Student: The target is bacterial 4-oxalocrotonate tautomerase.

Target sequence: MPLVTVTLTKGKPQQYIEQVSGSINNALLESYMLPPNDLFQRFLQLEPGAFIYDRHYRGGPRSDDFILVEVKSNARRTEEKDAAFKSIVEHLSKSPGVRPEDVMIIFDSHSTAEDYSFGSGISANKN

Starting minibinder: GLRRLKRQMKRFLKKQIKFFSQLKNDEWLEDDEARKHYKKVLKYERKAKKIGGKDPKRASRLLRRAERAFKKFQRAVRRFMRRKAAQ

Tutor: All the structures and binding effects here are computed, and only experiments could confirm them.

Student: What does F20Y do to the binder? F20 rests against the target's P35 and P36.

Tutor: The mutant is a poorer predicted binder, so the starting design remains the incumbent. No reliable bound structure emerges for it. Tyrosine adds only a hydroxyl, which may be hard to accommodate beside these nonpolar proline rings.

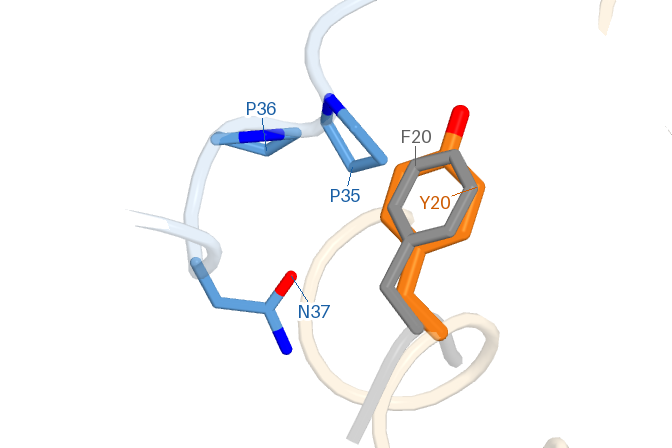
F20Y beside target P35, P36 and N37, with the old side chain in gray, the new one in orange and target residues in blue. Throughout, dashed lines are the polar contacts of just the one model drawn; the text goes by what most predictions agree on, which may be fewer bonds.

Student: What about E45R, in the binder's second helix? E45 has no stable contact with the target.

Tutor: Predicted affinity is higher, and this mutant becomes the incumbent. R45 hydrogen-bonds to the backbone of target L29, while binder Q16 gains contact with target P36. Arginine probably helps because it is long and can donate a hydrogen bond to a backbone carbonyl, which glutamate cannot.

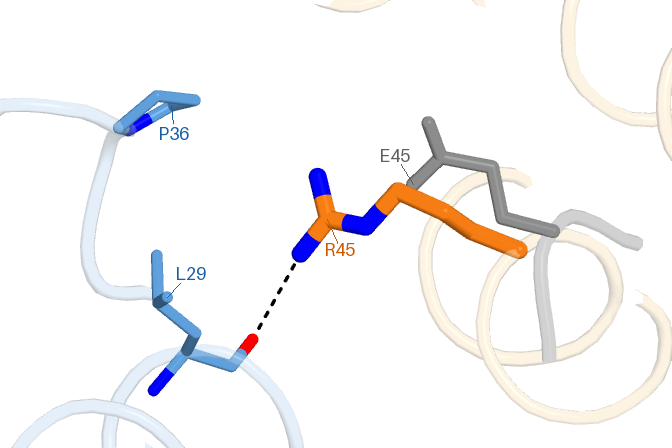
E45R, shown with target L29 and P36.

Student: I17, in the binder's first helix, lies against target P36 and N37. How does I17S fare?

Tutor: It is predicted to bind more weakly, so I17 stays. Serine hydrogen-bonds to target N37, but binder L13 and Q16 both lose touch with target P36. The new polar bond apparently cannot make up for the packing that a larger, hydrophobic side chain supports.

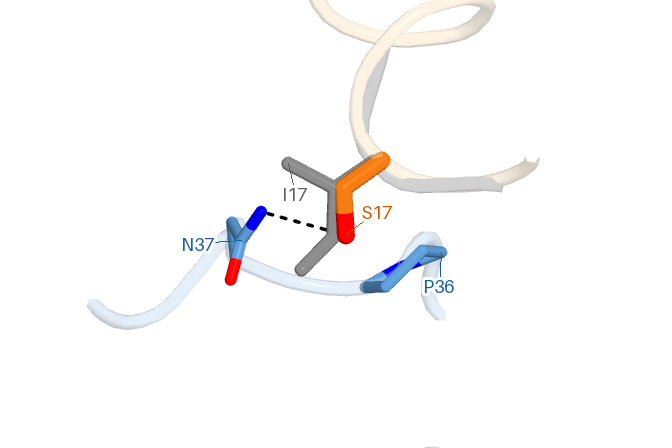
I17S, shown with target P36 and N37.

Student: And R45T, replacing the arginine that bonds to the backbone of target L29?

Tutor: That substitution is expected to reduce affinity and is dropped. Threonine makes no lasting target contact, and binder Q16 leaves target P36. Binder R46 gains a salt bridge to target E30, seemingly too little compensation. Threonine is probably too short to reach the backbone.

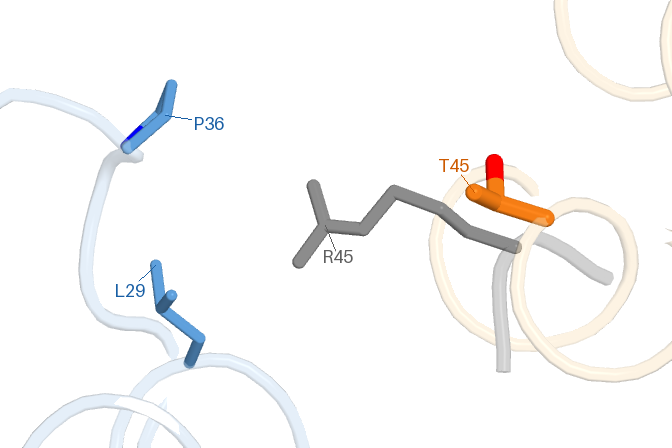
R45T, shown with target L29 and P36.

Student: Suppose R45T comes with a change at K54, a binder loop residue without a steady target partner. What does R45T/K54R do?

Tutor: Predicted affinity is lower than the incumbent's, and neither substitution is kept. Neither new residue engages the target, and binder N25 loses contact with target A113. The missing R45 hydrogen bond is a likely cause, though the effect of K54R alone is unknown.

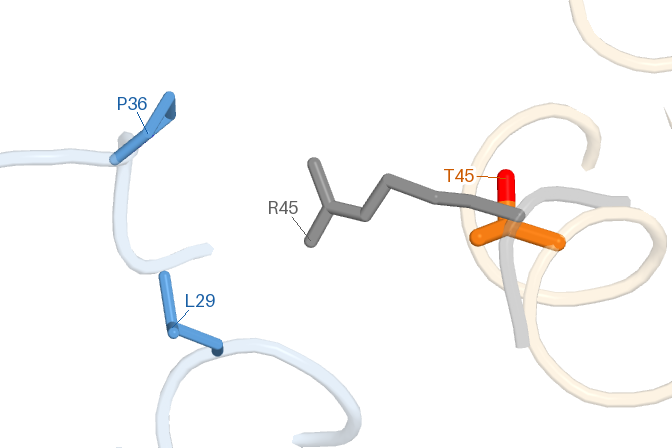
R45T from the double mutant, with target L29 and P36.

Student: The binder's own L29 sits in a loop and touches target M33. What happens with L29I?

Tutor: Predicted affinity is about the same, and the incumbent keeps leucine. Isoleucine holds on to target M33 and adds target R76, while binder N25 loses target A113. These similar hydrophobic side chains seem to serve equally well.

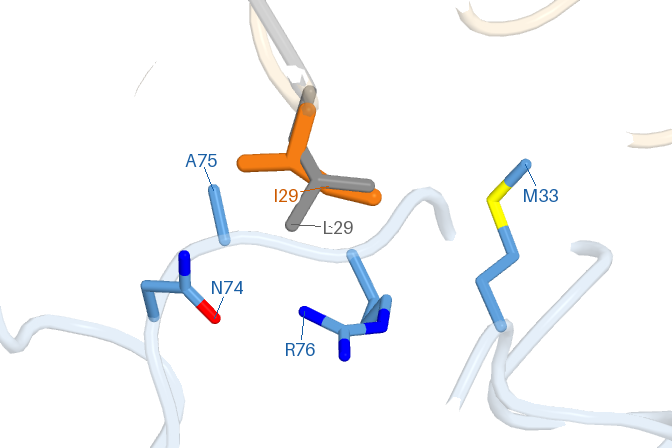
Binder L29I, shown with target M33, N74, A75 and R76.

Student: What about F20A, at the ring that meets target P35 and P36?

Tutor: This mutant is a far poorer predicted binder, so F20 stays. It cannot be placed on the target with confidence, but the likely problem is that alanine's methyl group leaves the prolines largely uncovered.

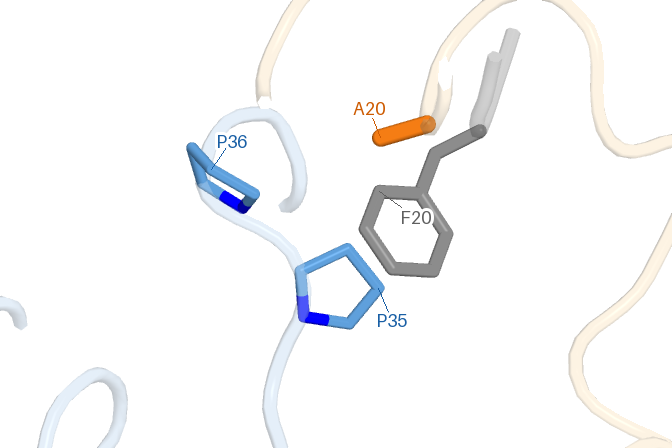
F20A, shown with target P35 and P36.

Student: And F20W, offering those same prolines a larger ring?

Tutor: It is predicted to bind more weakly and is set aside. Tryptophan still contacts both prolines. Binder D26 gains a hydrogen bond to target N74 and escapes the like charge of target D38, but binder Q16 and N25 lose target P36 and A113, respectively. The extra bulk may shift neighboring contacts. Taken with tyrosine and alanine, this suggests a site suited to a nonpolar ring of phenylalanine's size.

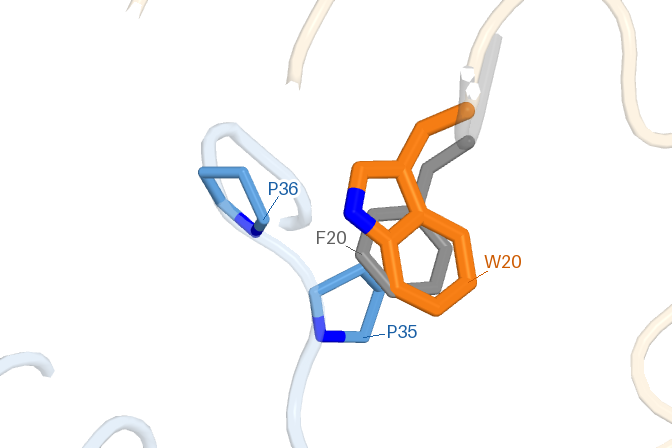
F20W, shown with target P35 and P36.

Student: L42, in the binder's second helix, only grazes target L29, E30 and M33. What does L42Q do?

Tutor: It is expected to enhance affinity, and it joins E45R in the incumbent. Glutamine lies against target E30 and M33 and hydrogen-bonds to the backbone of target Y32 and M33. Elsewhere, binder L29 meets target R76, binder Y38 meets target L34, and binder K49 bonds to target N26, although binder W28 loses target M33. This target loop apparently offers backbone groups that an amide can satisfy and leucine cannot.

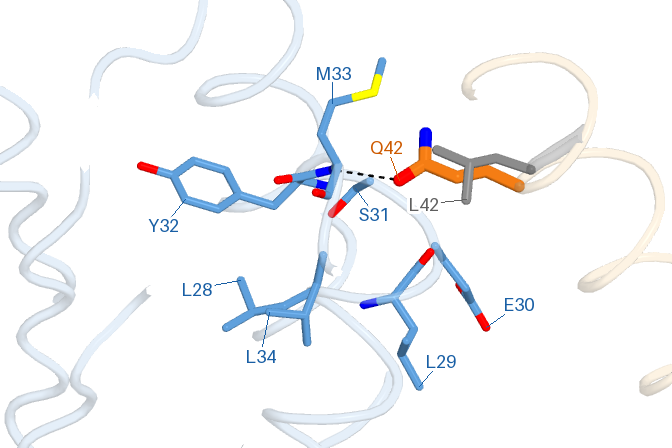
L42Q, shown with the target stretch from L28 to L34.

Student: How about R68K? R68 is in the binder's third helix and has no regular contact with the target.

Tutor: Predicted affinity is essentially unchanged, so R68 remains. Lysine does not engage the target either, and keeping the same charge away from the interface presumably disturbs little.

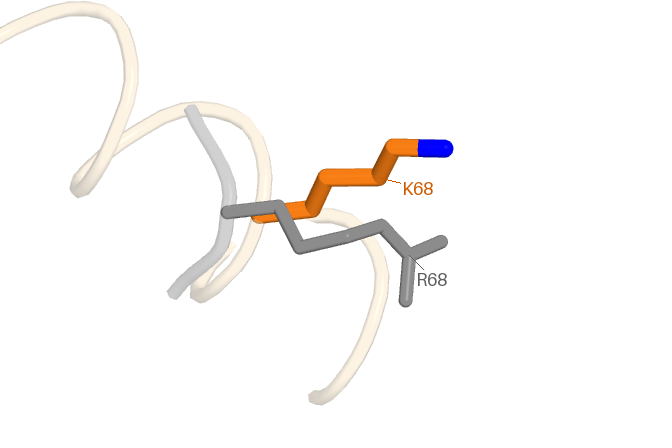
R68K, with no target residue near enough to be drawn.

Student: Binder Y38 touches target M33 and L34 and hydrogen-bonds to the L34 backbone. What comes of Y38P?

Tutor: Predicted affinity is much lower, and the incumbent stands. The bound arrangement is too uncertain to read contacts from. Proline removes the ring and hydroxyl, and because it lacks a backbone NH, it may also distort the second helix.

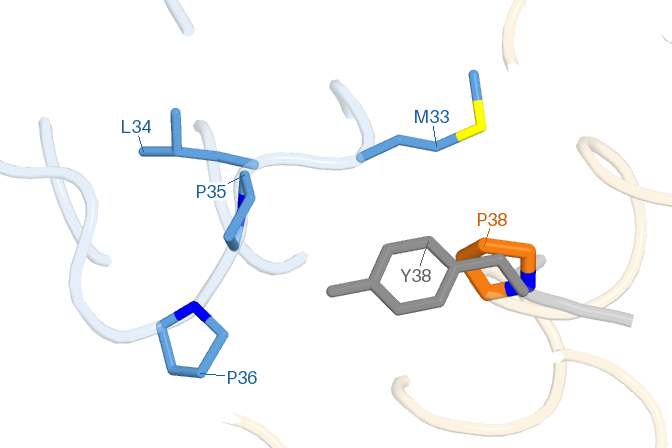
Y38P, shown with target M33, L34, P35 and P36.

Student: What about K24T/Q42L? In the binder, loop residue K24 touches target N127, and Q42 bonds to the backbone of target Y32 and M33.

Tutor: The mutant is predicted to bind far more weakly, so both substitutions are dropped. T24 loses hold of the target, and L42 merely brushes it. Binder Q16, L29 and Y38 lose their packing against target P36, R76 and L34, respectively, though binder W28 regains target M33. Losing glutamine's hydrogen bonds probably matters, but K24T may share the blame.

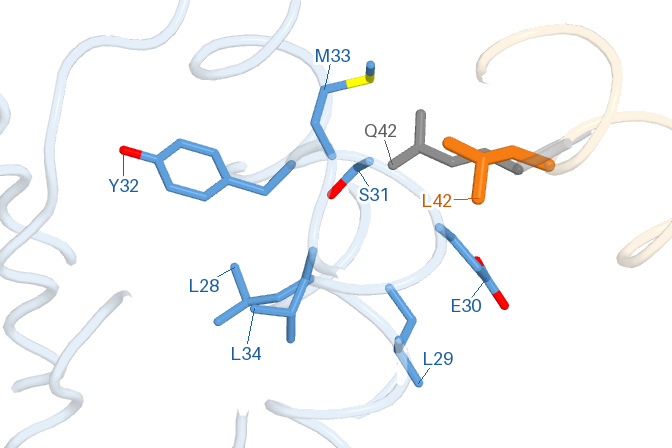
Q42L from K24T/Q42L, with target residues L28 through L34.

Student: And Y38L, where the tyrosine contacts target M33 and L34?

Tutor: That gives a poorer predicted binder, and Y38 stays. Leucine keeps only target M33. Binder Q42 loses its backbone hydrogen bonds and binder Q16 loses target P36, while binder K39 gains a salt bridge to target E80. Since leucine suits a helix, tyrosine's ring and hydroxyl seem valuable in themselves, perhaps partly by holding the target loop where Q42 can reach it.

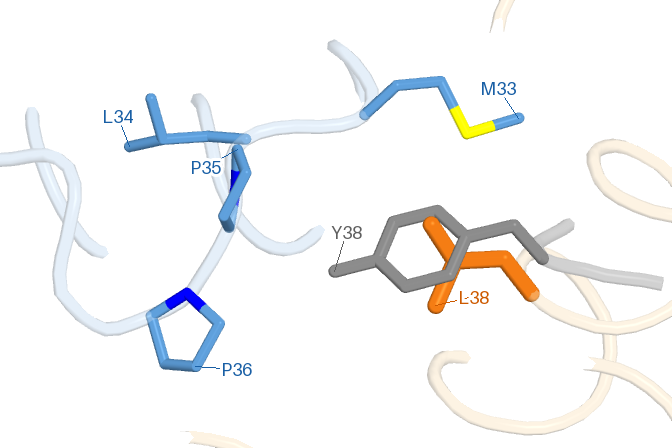
Y38L, shown with target M33, L34, P35 and P36.

Student: R35, in the binder's second helix, forms a salt bridge with target E80 but also lies against the like-charged target R77. How does R35D fare?

Tutor: It is expected to reduce affinity sharply, so R35 is retained. There is no trustworthy model of this complex. Aspartate might look like a partner for R77, but it gives up arginine's reach and salt bridge and may be repelled by E80.

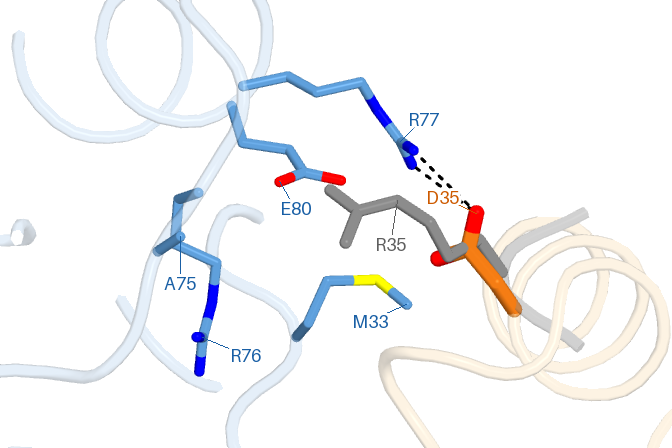
R35D, shown with target M33, A75, R76, R77 and E80.

Student: What does K24P do at the binder loop position touching target N127?

Tutor: It leaves predicted affinity about level, and the incumbent keeps K24. Proline touches N127 too, which suggests that this contact does not need a positive charge and that the loop tolerates a stiffer backbone.

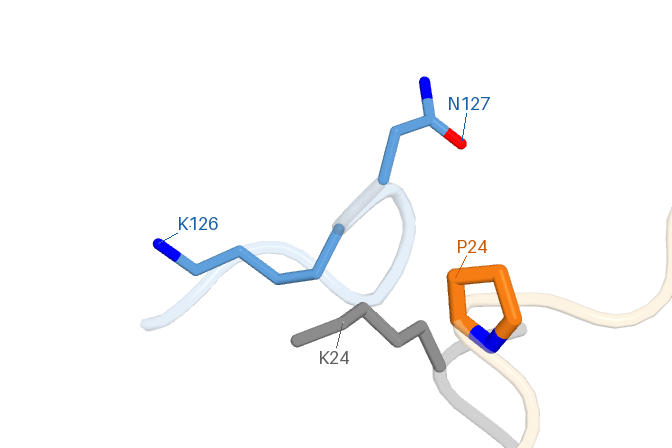
K24P, shown with target K126 and N127.

Student: And E27D/Q74E? E27, in the binder's loop, only skims target N125, and Q74, in its third helix, has no stable target contact.

Tutor: This mutant is predicted to bind more tightly, and both substitutions enter the incumbent. D27 makes only a glancing contact with target A113, and E74 has no consistent partner on the target. The contacts do not explain the gain, and neither substitution can be credited alone.

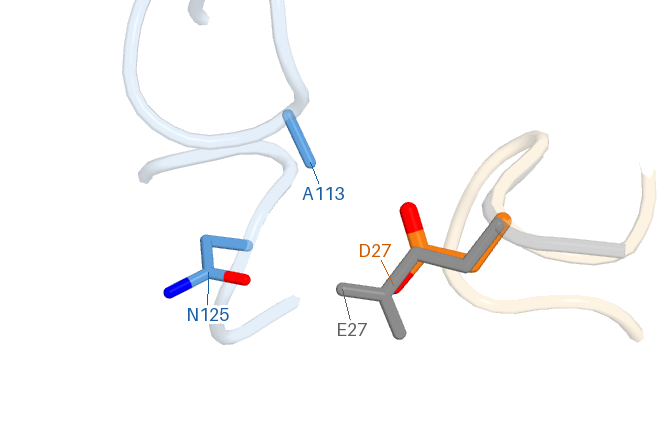
E27D from the double mutant, with target A113 and N125.

Student: What about K24P/Q42L? Binder K24 still touches target N127, while Q42 lies against target E30, S31 and M33 and bonds to the Y32 and M33 backbone.

Tutor: Predicted affinity is lower, so the incumbent is unchanged. P24 keeps target N127, and binder W28 and R35 gain contact with target M33, but L42 touches only M33 and makes no hydrogen bonds to it. Since K24P alone is about neutral in the earlier background, losing glutamine is the likelier cause.

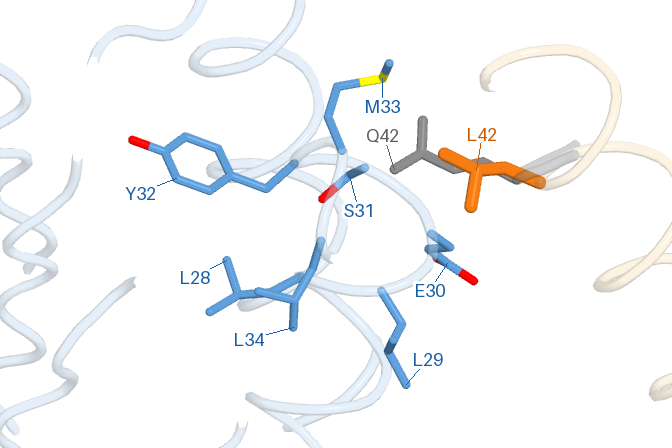
Q42L from K24P/Q42L, with target residues L28 through L34.

Student: Which design comes out best overall?

Tutor: The one carrying E27D/L42Q/E45R/Q74E, a far better predicted binder than the starting design, with a confidently modelled interface.

Its sequence: GLRRLKRQMKRFLKKQIKFFSQLKNDDWLEDDEARKHYKKVQKYRRKAKKIGGKDPKRASRLLRRAERAFKKFERAVRRFMRRKAAQ

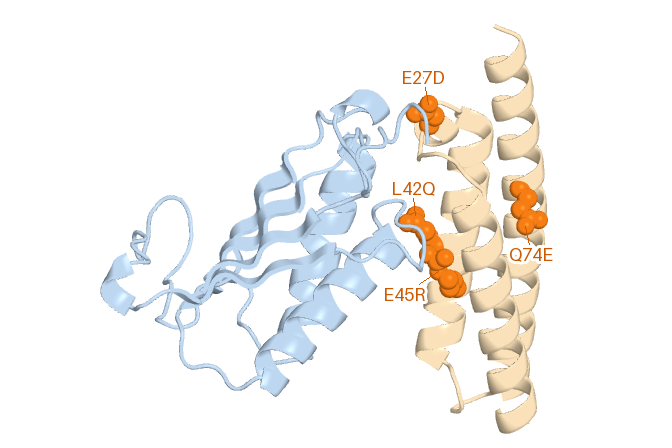
The whole final complex, with the target in pale blue, the binder in pale orange and side chains that differ from the start as orange spheres.

Student: So what does this target want from a binder?

Tutor: The predictions favor nonpolar packing on the target's M33 to P36 stretch, combined with hydrogen bonds to the backbone in and around it. On the binder's first helix, that means phenylalanine at 20 over the prolines and a hydrophobic residue such as isoleucine at 17. On the second helix, it means side chains that reach the target backbone: tyrosine at 38 for L34, glutamine at 42 for Y32 and M33, and arginine at 45 for L29. Arginine at 35 is favored opposite target E80. Binder N25 also bonds to target A124 and binder D32 pairs with target R77, though no mutant tests them.

Binder positions 24, 29 and 68 tolerate proline, isoleucine and lysine, respectively, and E27D/Q74E is favored as a pair for unclear reasons. The predictions argue against shrinking, enlarging or hydroxylating the side chain at 20, and against serine at 17, aspartate at 35, proline or leucine at 38, leucine at 42 and threonine at 45.